The target is phosphoribosyl-ATP pyrophosphatase from Deferribacterales.

Target sequence: MNVEIIEKLVEVVRERKANPSDNSYTCQLLNGGSNKIIKKLGEENAELIKAILTEDDKDVAGETADLLYHLIVALEFRNVQFEDVLGVLQERFGKSGIRK

Starting nanobody, numbered sequentially rather than by an antibody scheme: QVQLVESGGGLVQPGGSLRLSCAASGFSSSLYSALGMGWFRQAPGQGLEAVAAISGSGPRIYYADSVKGRFTISRDNSKNTLYLQMNSLRAEDTAVYYCAATFVTTISDSEAREYWGQGTLVTVSS

The predicted pose of the binder on its target:
Amino acid sequence: MNVEIIEKLVEVVRERKANPSDNSYTCQLLNGGSNKIIKKLGEENAELIKAILTEDDKDVAGETADLLYHLIVALEFRNVQFEDVLGVLQERFGKSGIRK
Amino acid sequence: QVQLVESGGGLVQPGGSLRLSCAASGFSSSLYSALGMGWFRQAPGQGLEAVAAISGSGPRIYYADSVKGRFTISRDNSKNTLYLQMNSLRAEDTAVYYCAATFVTTISDSEAREYWGQGTLVTVSS
């Protein structure tokens, strides 16, 4: 499993935040602010739910990727690093009763 | 460092053919393969028009009604390249053609393009 693409995507979003471009969708989202980003998150979540119910595996993967991208943008808009999310997950494994 | 560079434009007679290429440099193959790619055009005095698009992660292809049956979009992910084969060219196909890339798959939704090329001019004229 190659997760390097997630790191690259985070880098793209961080670069766009630091160096804005008029023709960048990421910049349009960041400039649109919380209302635009939250609206897109809701829309992409609904598309993923629809895809799970009625569409093929490639469409489910596509809508999942769309949602993940918008989540990363939302995190960067709020100055929450993706690494912080991973840290929360890692801490839960360390605290959980999963090890029996 | 990340660039999209179009080529293959030029002057051609009506009914002729051209093949446009878009070379993506600075992209890893995993990033390039994840991107949806498309061709857009802008005729003099007109707005930007979506011509054709192709997904990176699924078999979705879009064509504008004005080009269906005449144009074919394709991509070669091993070469990080996008193509547009244009056949049966008409005077109204005259425009600057742009290559663009996006992280989202929705082609018709106000177009979420992250990367753009500089454009290549296609002139269809006697």
């Amino acid at each position: 499993m190659n997760v390097e693409i997630i790191e690259k995507l985070v880098e793209v979003v961080r670069e766009r935040k630091a160096n804005p471009s008029d023709n960048s969708y990421t910049c349009q989202l960041l400039n649109g602010g919380s209302n635009k980003i939250i609206k897109k998150l809701g829309e992409e979540n609904a598309e993923l739910i629809k895809a799970i119910l009625t569409e093929d595996d490639k469409d489910v993967a596509g809508e999942t990727a769309d949602l993940l991208y918008h989540l990363i943008v939302a995190l960067e808009f709020r100055n929450v690093q993706f690494e912080d999310v991973l840290g929360v997950l890692q801490e839960r494994f360390g605290k959980s009763g999963i090890r029996k | 460092q990340v660039q999209l560079v179009e080529s293959g434009g030029g002057l051609v007679q009506p009914g002729g053919s051209l093949r446009l290429s878009c070379a993506a440099s600075g992209f890893s193959s995993s990033l390039y393969s994840a991107l949806g790619m498309g061709w857009f055009r802008q005729a003099p005095g007109q707005g930007l028009e979506a011509v054709a698009a192709i997904s990176g992660s699924g078999p979705r292809i879009y064509y504008a009604d004005s080009v269906k049956g005449r144009f074919t979009i394709s991509r070669d992910n091993s070469k990080n390249t996008l193509y547009l084969q244009m056949n049966s060219l008409r005077a109204e196909d005259t425009a600057v053609y742009y290559c663009a890339a996006t992280f989202v798959t929705t082609i018709s939704d106000s177009e979420a393009r992250e990367y753009w090329g500089q454009g290549t001019l296609v002139t269809v004229s006697s």

All structures shown here, and all gains, losses and neutral effects, are computational estimates rather than measurements.

## Trial 1: F103V

The mutation F103V, in the binder's CDR3 loop, is expected to hurt. In the starting design, F103 rests against target L9, V12 and Y69, a largely hydrophobic patch on the target's helices. With valine, the nanobody can no longer be placed on the target with confidence. Valine is also hydrophobic, so the likely problem is that it is too short to fill this space. The starting design remains the running best.

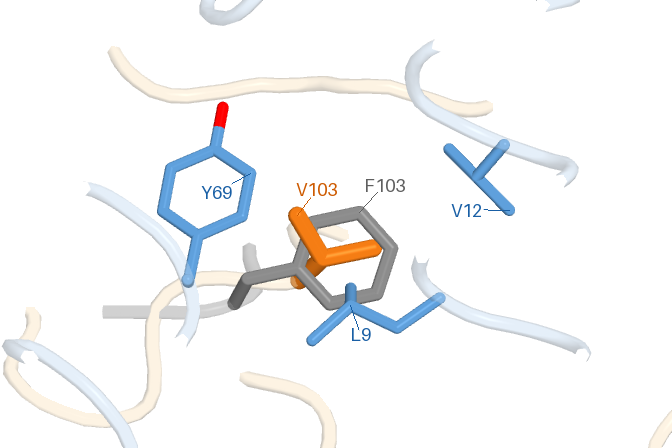
F103V beside target L9, V12 and Y69, with the old side chain in gray, the new one in orange and target residues in blue. These views use one predicted model apiece and draw its polar contacts as dashes; the description keeps to bonds found in a majority of the models.

## Trial 2: E114Y

E114Y, farther along CDR3, is also expected to hurt. The glutamate forms a salt bridge with target R16 and hydrogen bonds with target S24, T26 and the backbone of Y25 and T26, while its own backbone bonds to R16. The tyrosine variant has no reliable predicted binding mode. A compact, charged carboxylate can accept hydrogen bonds from several directions, which a bulky, neutral ring probably cannot reproduce. E114 stays.

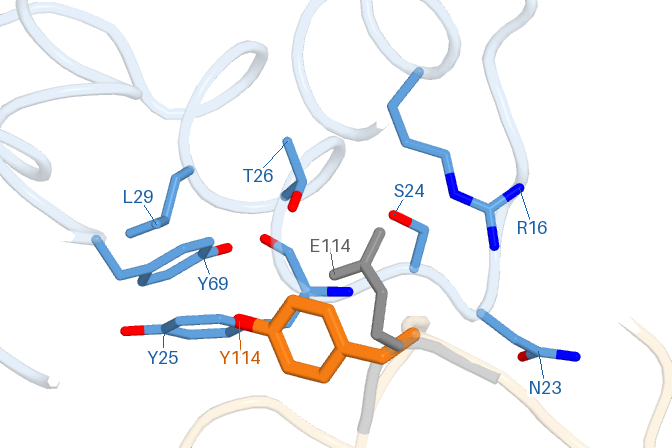
E114Y, superimposed on the earlier design's pose, with target R16, N23, S24, Y25, T26, L29 and Y69.

## Trial 3: P59G

In CDR2, P59G is expected to make little difference. The proline lies against target K58, whereas the glycine makes no lasting contact. Since both this contact and the rigidity of the proline ring can go without evident cost, neither seems important here. The running best keeps P59.

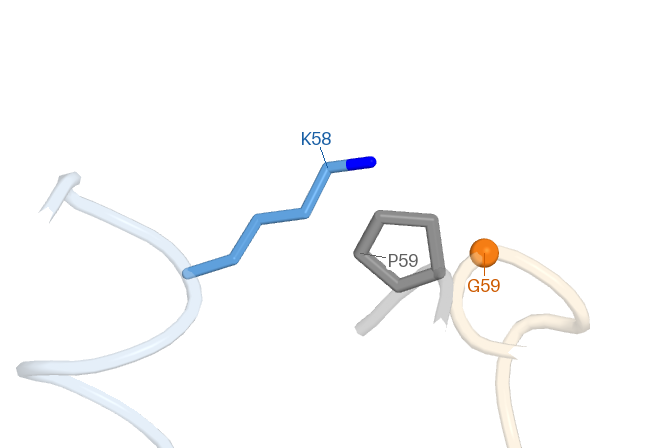
P59G next to target K58.

## Trial 4: V104L

Lengthening a CDR3 side chain with V104L is expected to help. Valine touches target D66 and Y69; leucine keeps these neighbours and also reaches target Y25 and H70. Nearby, binder T105 gains a hydrogen bond to the backbone of target G62. In exchange, binder F103 loses contact with target Y69, and binder E114 loses its packing against target S24 and its bond to the Y25 backbone.

Leucine's reach toward the aromatic rings may contribute, but the surrounding loop also adjusts, so the gain need not come from side-chain size alone. V104L enters the running best.

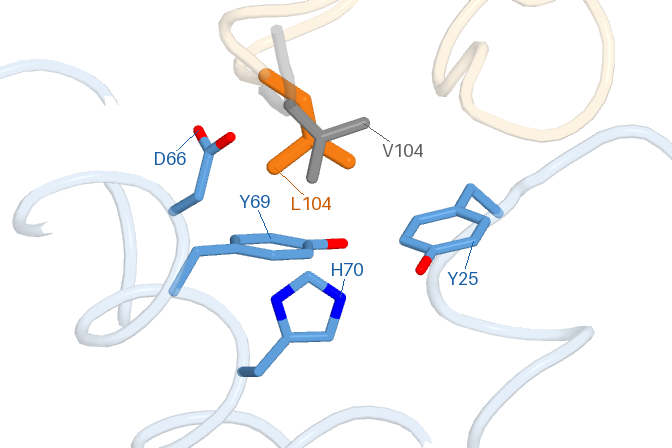
V104L among target Y25, D66, Y69 and H70.

## Trial 5: E114D

E114D, in CDR3, is expected to hurt. In the running best, the glutamate touches target V12, pairs with target R16 and hydrogen bonds to target S24 and T26. With aspartate, no dependable model of the complex emerges. The charge is unchanged and the side chain is only one methylene shorter, which suggests that the carboxylate must be held at the right distance to meet its partners. The mutation is dropped.

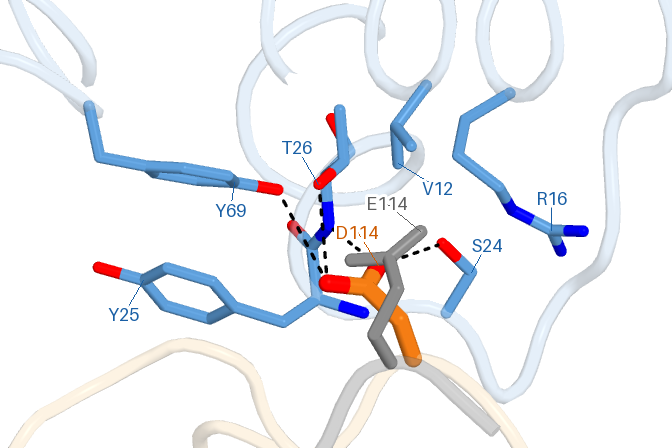
E114D with target V12, R16, S24, Y25, T26 and Y69.

## Trial 6: S30L

The CDR1 mutation S30L is expected to help. Serine makes a hydrogen bond to target K8; leucine gives this up and lies against target E4 and I5, near the N-terminus. A hydrogen bond at a protein surface competes with water and is often worth little, so covering the nonpolar I5 and the carbon portion of E4 is plausibly the better trade. L30 is carried forward.

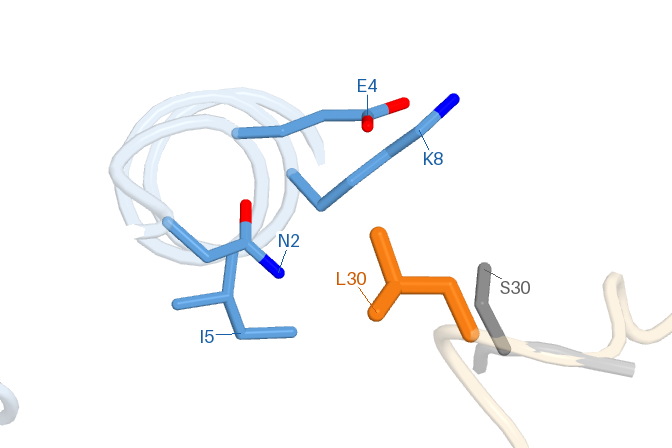
S30L near target N2, E4, I5 and K8.

## Trial 7: L31E

At the next CDR1 position, L31E is expected to hurt badly. Leucine only grazes target V12, while glutamate lies against target K8 and forms a salt bridge with it. However, binder L30 loses its contacts with target E4 and I5. The new ion pair apparently fails to repay the lost packing and the cost of drawing a charge out of water. A mutation has to be judged by its effect on its neighbours as well as by its own contacts. L31 is retained.

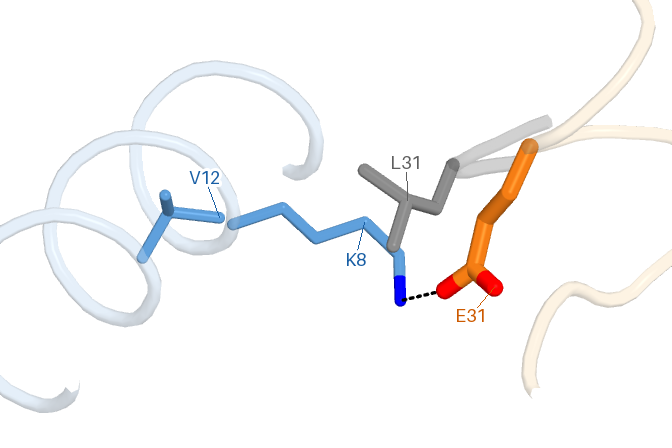
L31E beside target K8 and V12.

## Trial 8: A34T

A34T, also in CDR1, is expected to hurt. Alanine's methyl group sits against target I5, yet the larger threonine makes only glancing contact with that residue. A branched, partly polar side chain may fit poorly where a methyl group allows a close approach. The running best keeps A34.

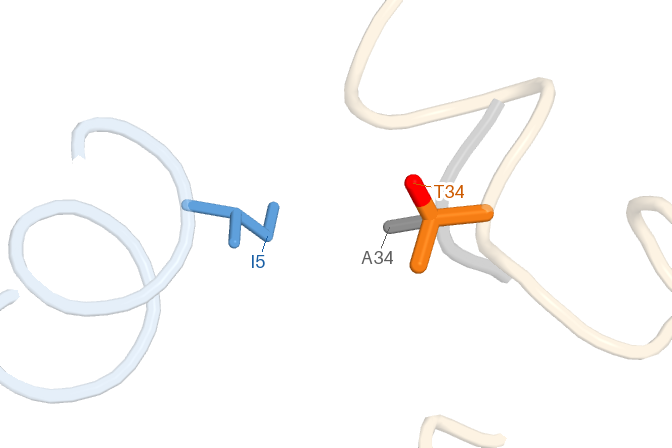
A34T next to target I5.

## Trial 9: R113M

Replacing a CDR3 arginine through R113M is expected to help. Both residues make the same backbone-to-backbone hydrogen bond with target Y25, so the direct contacts do not explain the gain. Elsewhere, binder F103 regains target Y69 and binder E114 regains its bond to the backbone of target Y25, while binder T105 loses packing against target G62. The benefit may be indirect, arising from the way the loop settles. M113 joins L30 and L104 in the running best.

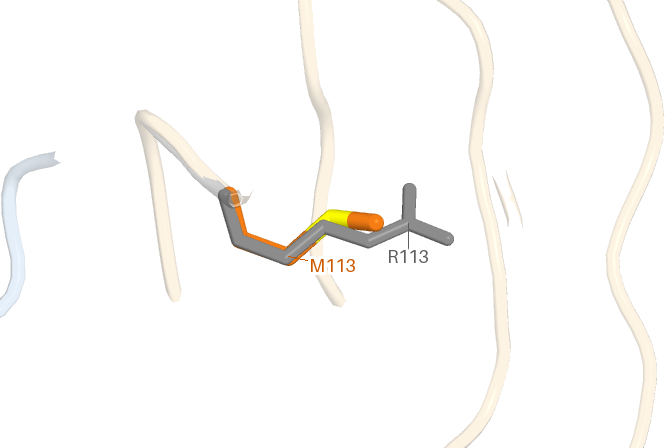
R113M, with no target residue near enough to be drawn.

## Trial 10: Y115N

Y115N, at the end of CDR3, is expected to hurt considerably. Tyrosine lies against target R16, the arginine that pairs with binder E114, whereas asparagine hardly reaches it. The contact between binder F103 and target Y69 disappears, as does the bond from binder E114 to the backbone of target Y25. An aromatic ring offers arginine a broad surface and may help hold it in place, a role that a small amide is unlikely to fill. Y115 stays.

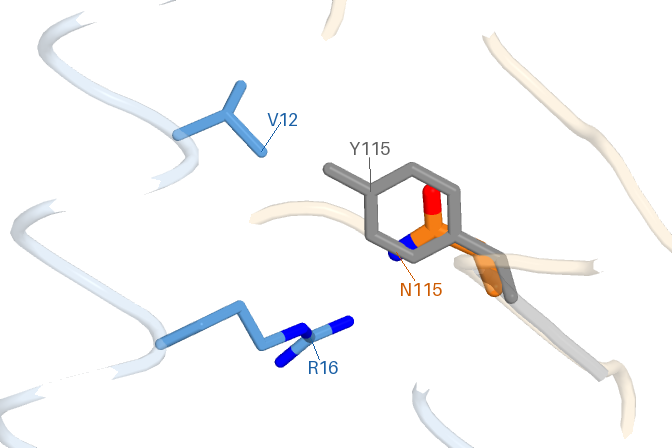
Y115N with target V12 and R16.

## Trial 11: F103H + A112F + E114T

Together, the CDR3 mutations F103H + A112F + E114T are expected to hurt severely. Beforehand, F103 covers target L9, V12 and Y69, A112 brushes target Y25, and E114 bonds with target R16, Y69 and the S24 to T26 segment. Afterward, the binder's position on the target is too uncertain to assign contacts.

Losing E114 is a reasonable suspect, given trials 2 and 5, and histidine brings polarity to a hydrophobic patch. The trial cannot apportion the blame, however, and says little about A112F alone. None of these mutations is kept.

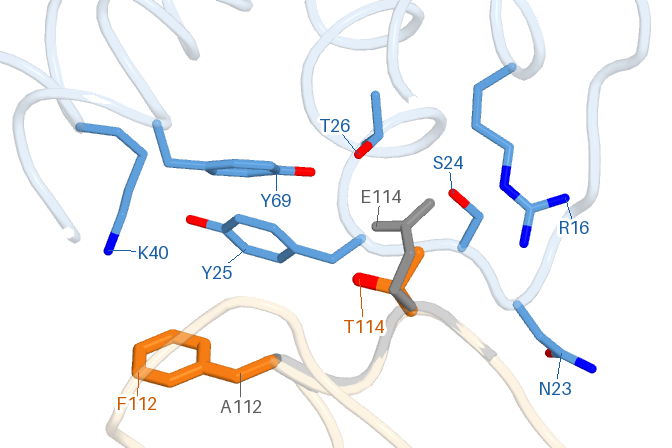
A112F + E114T, superimposed on the earlier design's pose, with target R16, N23, S24, Y25, T26, K40 and Y69.

## Trial 12: Y115R

With Y115R, the change to CDR3 is expected to hurt greatly. Like tyrosine, arginine lies against target R16, and it adds a salt bridge to target E15. It also puts a positive charge close to that of R16. Repulsion and the loss of the aromatic ring probably outweigh the new ion pair. The running best is unchanged.

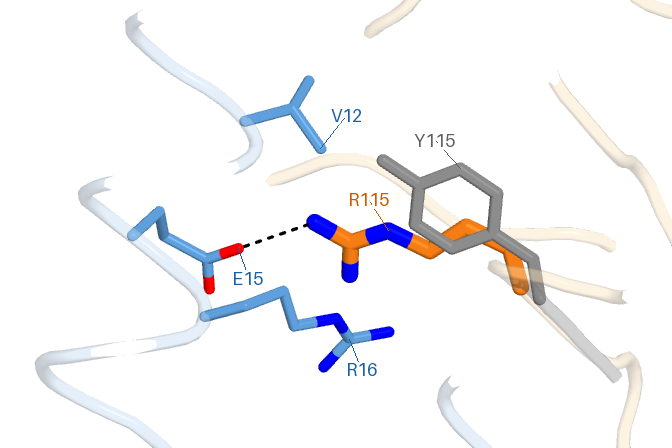
Y115R beside target V12, E15 and R16.

## Trial 13: F103I + T106K + A112Y

The CDR3 combination F103I + T106K + A112Y is expected to help. I103 keeps contact with target L9 and Y69, though not V12. Where T106 has no stable partner, K106 forms salt bridges with target E44, E47, E63 and D66. Y112 turns alanine's light touch on target Y25 into firm packing and hydrogen bonds to target K40.

Around them, binder E111 gains a salt bridge with target K40, and binder T105 settles against target G62 and D66. Hydrogen bonds are lost from binder T105 to the target G62 backbone and from binder E114 to the target Y25 backbone.

A lysine in an acidic cluster and a ring against a tyrosine are both chemically sensible, and isoleucine may retain enough of the reach that valine lacks at position 103. No mutation is tested alone, so the credit belongs to the set, and all three are carried forward.

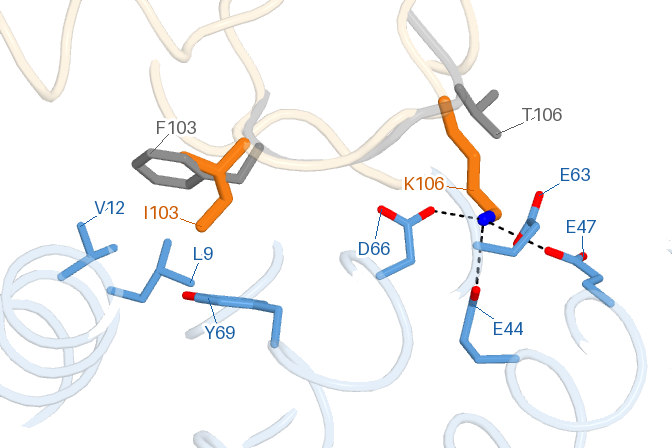
F103I + T106K with target L9, V12, E44, E47, E63, D66 and Y69.

## Trial 14: E114Y

Applied to the new running best, E114Y is expected to hurt sharply. The glutamate still ties CDR3 to target R16, S24 and T26, and the tyrosine variant again cannot be positioned reliably. The contacts acquired since trial 2 apparently cannot stand in for this polar network. E114 is retained.

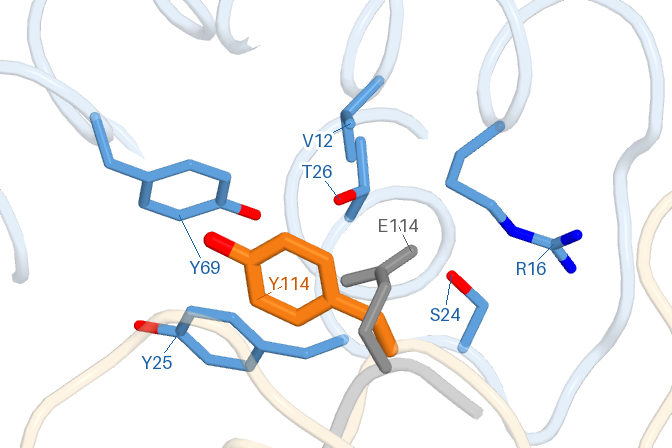
E114Y among target V12, R16, S24, Y25, T26 and Y69.

## Trial 15: Y115T

The CDR3 mutation Y115T is expected to hurt. Threonine scarcely meets target R16, against which the tyrosine rests, and over in CDR1, binder L30 loses target E4 and I5. Asparagine, arginine and threonine all fall short here, which supports the inference that R16 is best matched by a large, uncharged ring. The running best keeps Y115.

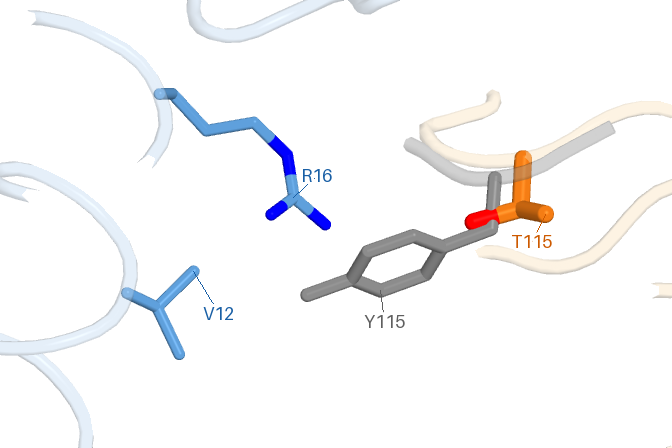
Y115T near target V12 and R16.

## Trial 16: T105Y

T105Y, in CDR3, is expected neither to help nor to hurt. Threonine touches target G62 and D66, bonding to D66 through both its side chain and its backbone. Tyrosine keeps the backbone bond and the G62 contact, and exchanges the side-chain interactions with D66 for packing and a hydrogen bond at target D59. The trade appears even, perhaps because the backbone bond survives. T105 stays.

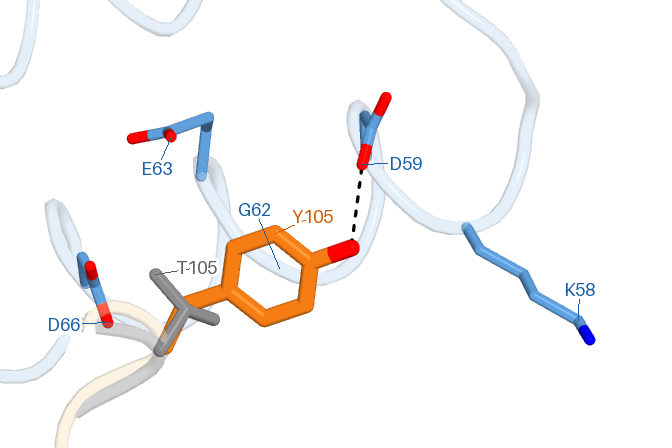
T105Y with target K58, D59, G62, E63 and D66.

## Trial 17: E111A

Little change is expected from E111A in CDR3. Glutamate lies against target Y25 and pairs with target K40, while alanine only skims target Y25 and Q28. Binder T105 also loses a hydrogen bond to target D66. The salt bridge seems dispensable, possibly because binder Y112 also engages Y25 and K40. The mutation is not adopted.

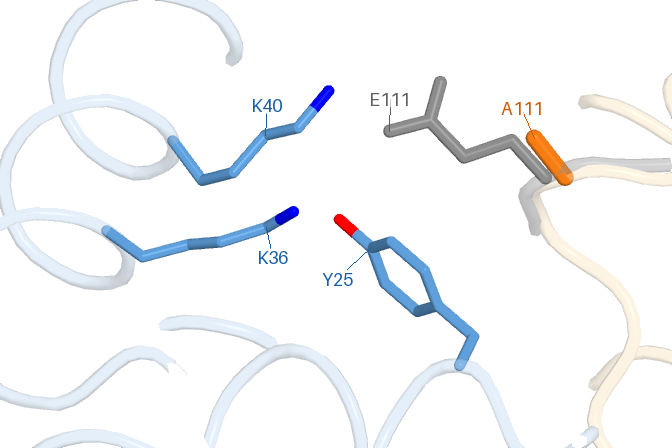
E111A beside target Y25, K36 and K40.

## Trial 18: L104T

L104T, in CDR3, is expected to be roughly neutral. Leucine contacts target Y25, D66, Y69 and H70, and threonine keeps only Y69. The contacts do not explain why this costs so little, since threonine is about the size of the valine that leucine outperforms in trial 4. The mutations added since then may make the interface less dependent on this position. L104 remains.

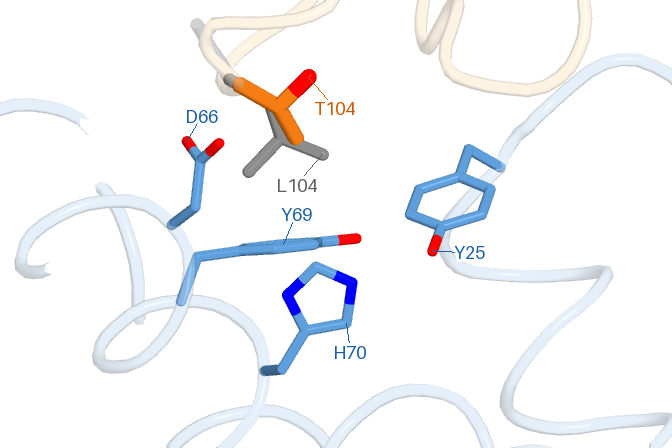
L104T among target Y25, D66, Y69 and H70.

## The resulting design

The best design overall is the one from trial 13, which carries S30L + F103I + V104L + T106K + A112Y + R113M. These mutations together are expected to help greatly relative to the start, and the interface is predicted with confidence.

Final sequence: QVQLVESGGGLVQPGGSLRLSCAASGFSSLLYSALGMGWFRQAPGQGLEAVAAISGSGPRIYYADSVKGRFTISRDNSKNTLYLQMNSLRAEDTAVYYCAATILTKISDSEYMEYWGQGTLVTVSS

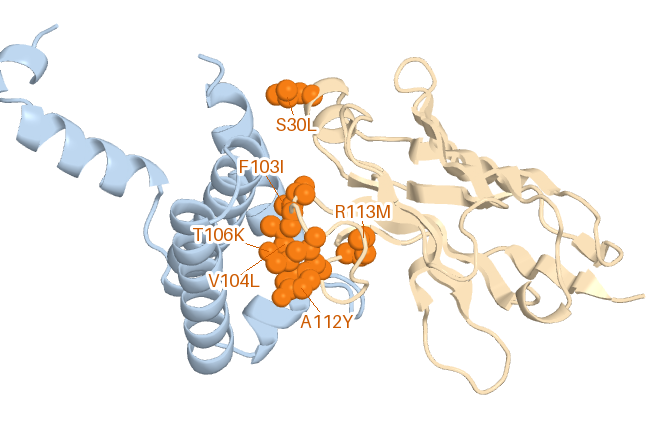
The whole final complex, with the target in pale blue, the binder in pale orange and the side chains that differ from the start as orange spheres.

## What this target wants from a binder

The predictions favor an interface carried mainly by CDR3. Its clearest requirement is glutamate at binder position 114, reaching target R16, S24 and T26, with tyrosine at binder position 115 lying against R16. Position 103 appears to need a sizeable hydrophobic side chain for target L9 and Y69. Isoleucine there is favored as part of a set with binder K106, facing the acidic target residues E44, E47, E63 and D66, and binder Y112, facing target Y25 and K40.

Binder positions 105 and 113 make backbone hydrogen bonds to target D66 and Y25, respectively; 105 accepts threonine or tyrosine, and 113 does better with methionine than arginine. At binder position 104, leucine is preferred to valine, although threonine serves about as well in the final design. In CDR1, the predictions favor nonpolar residues along the target's N-terminal helix: leucines at binder positions 30 and 31 and a small alanine at 34. Binder P59 and E111 seem to matter little.

The changes to avoid, by these predictions, are shortening the binder's E114 or swapping it for a ring, putting a small polar or positive residue at 115, shrinking 103 to valine, and introducing glutamate at 31 or threonine at 34. A new salt bridge is not expected to pay when it comes with lost packing or a like charge close by.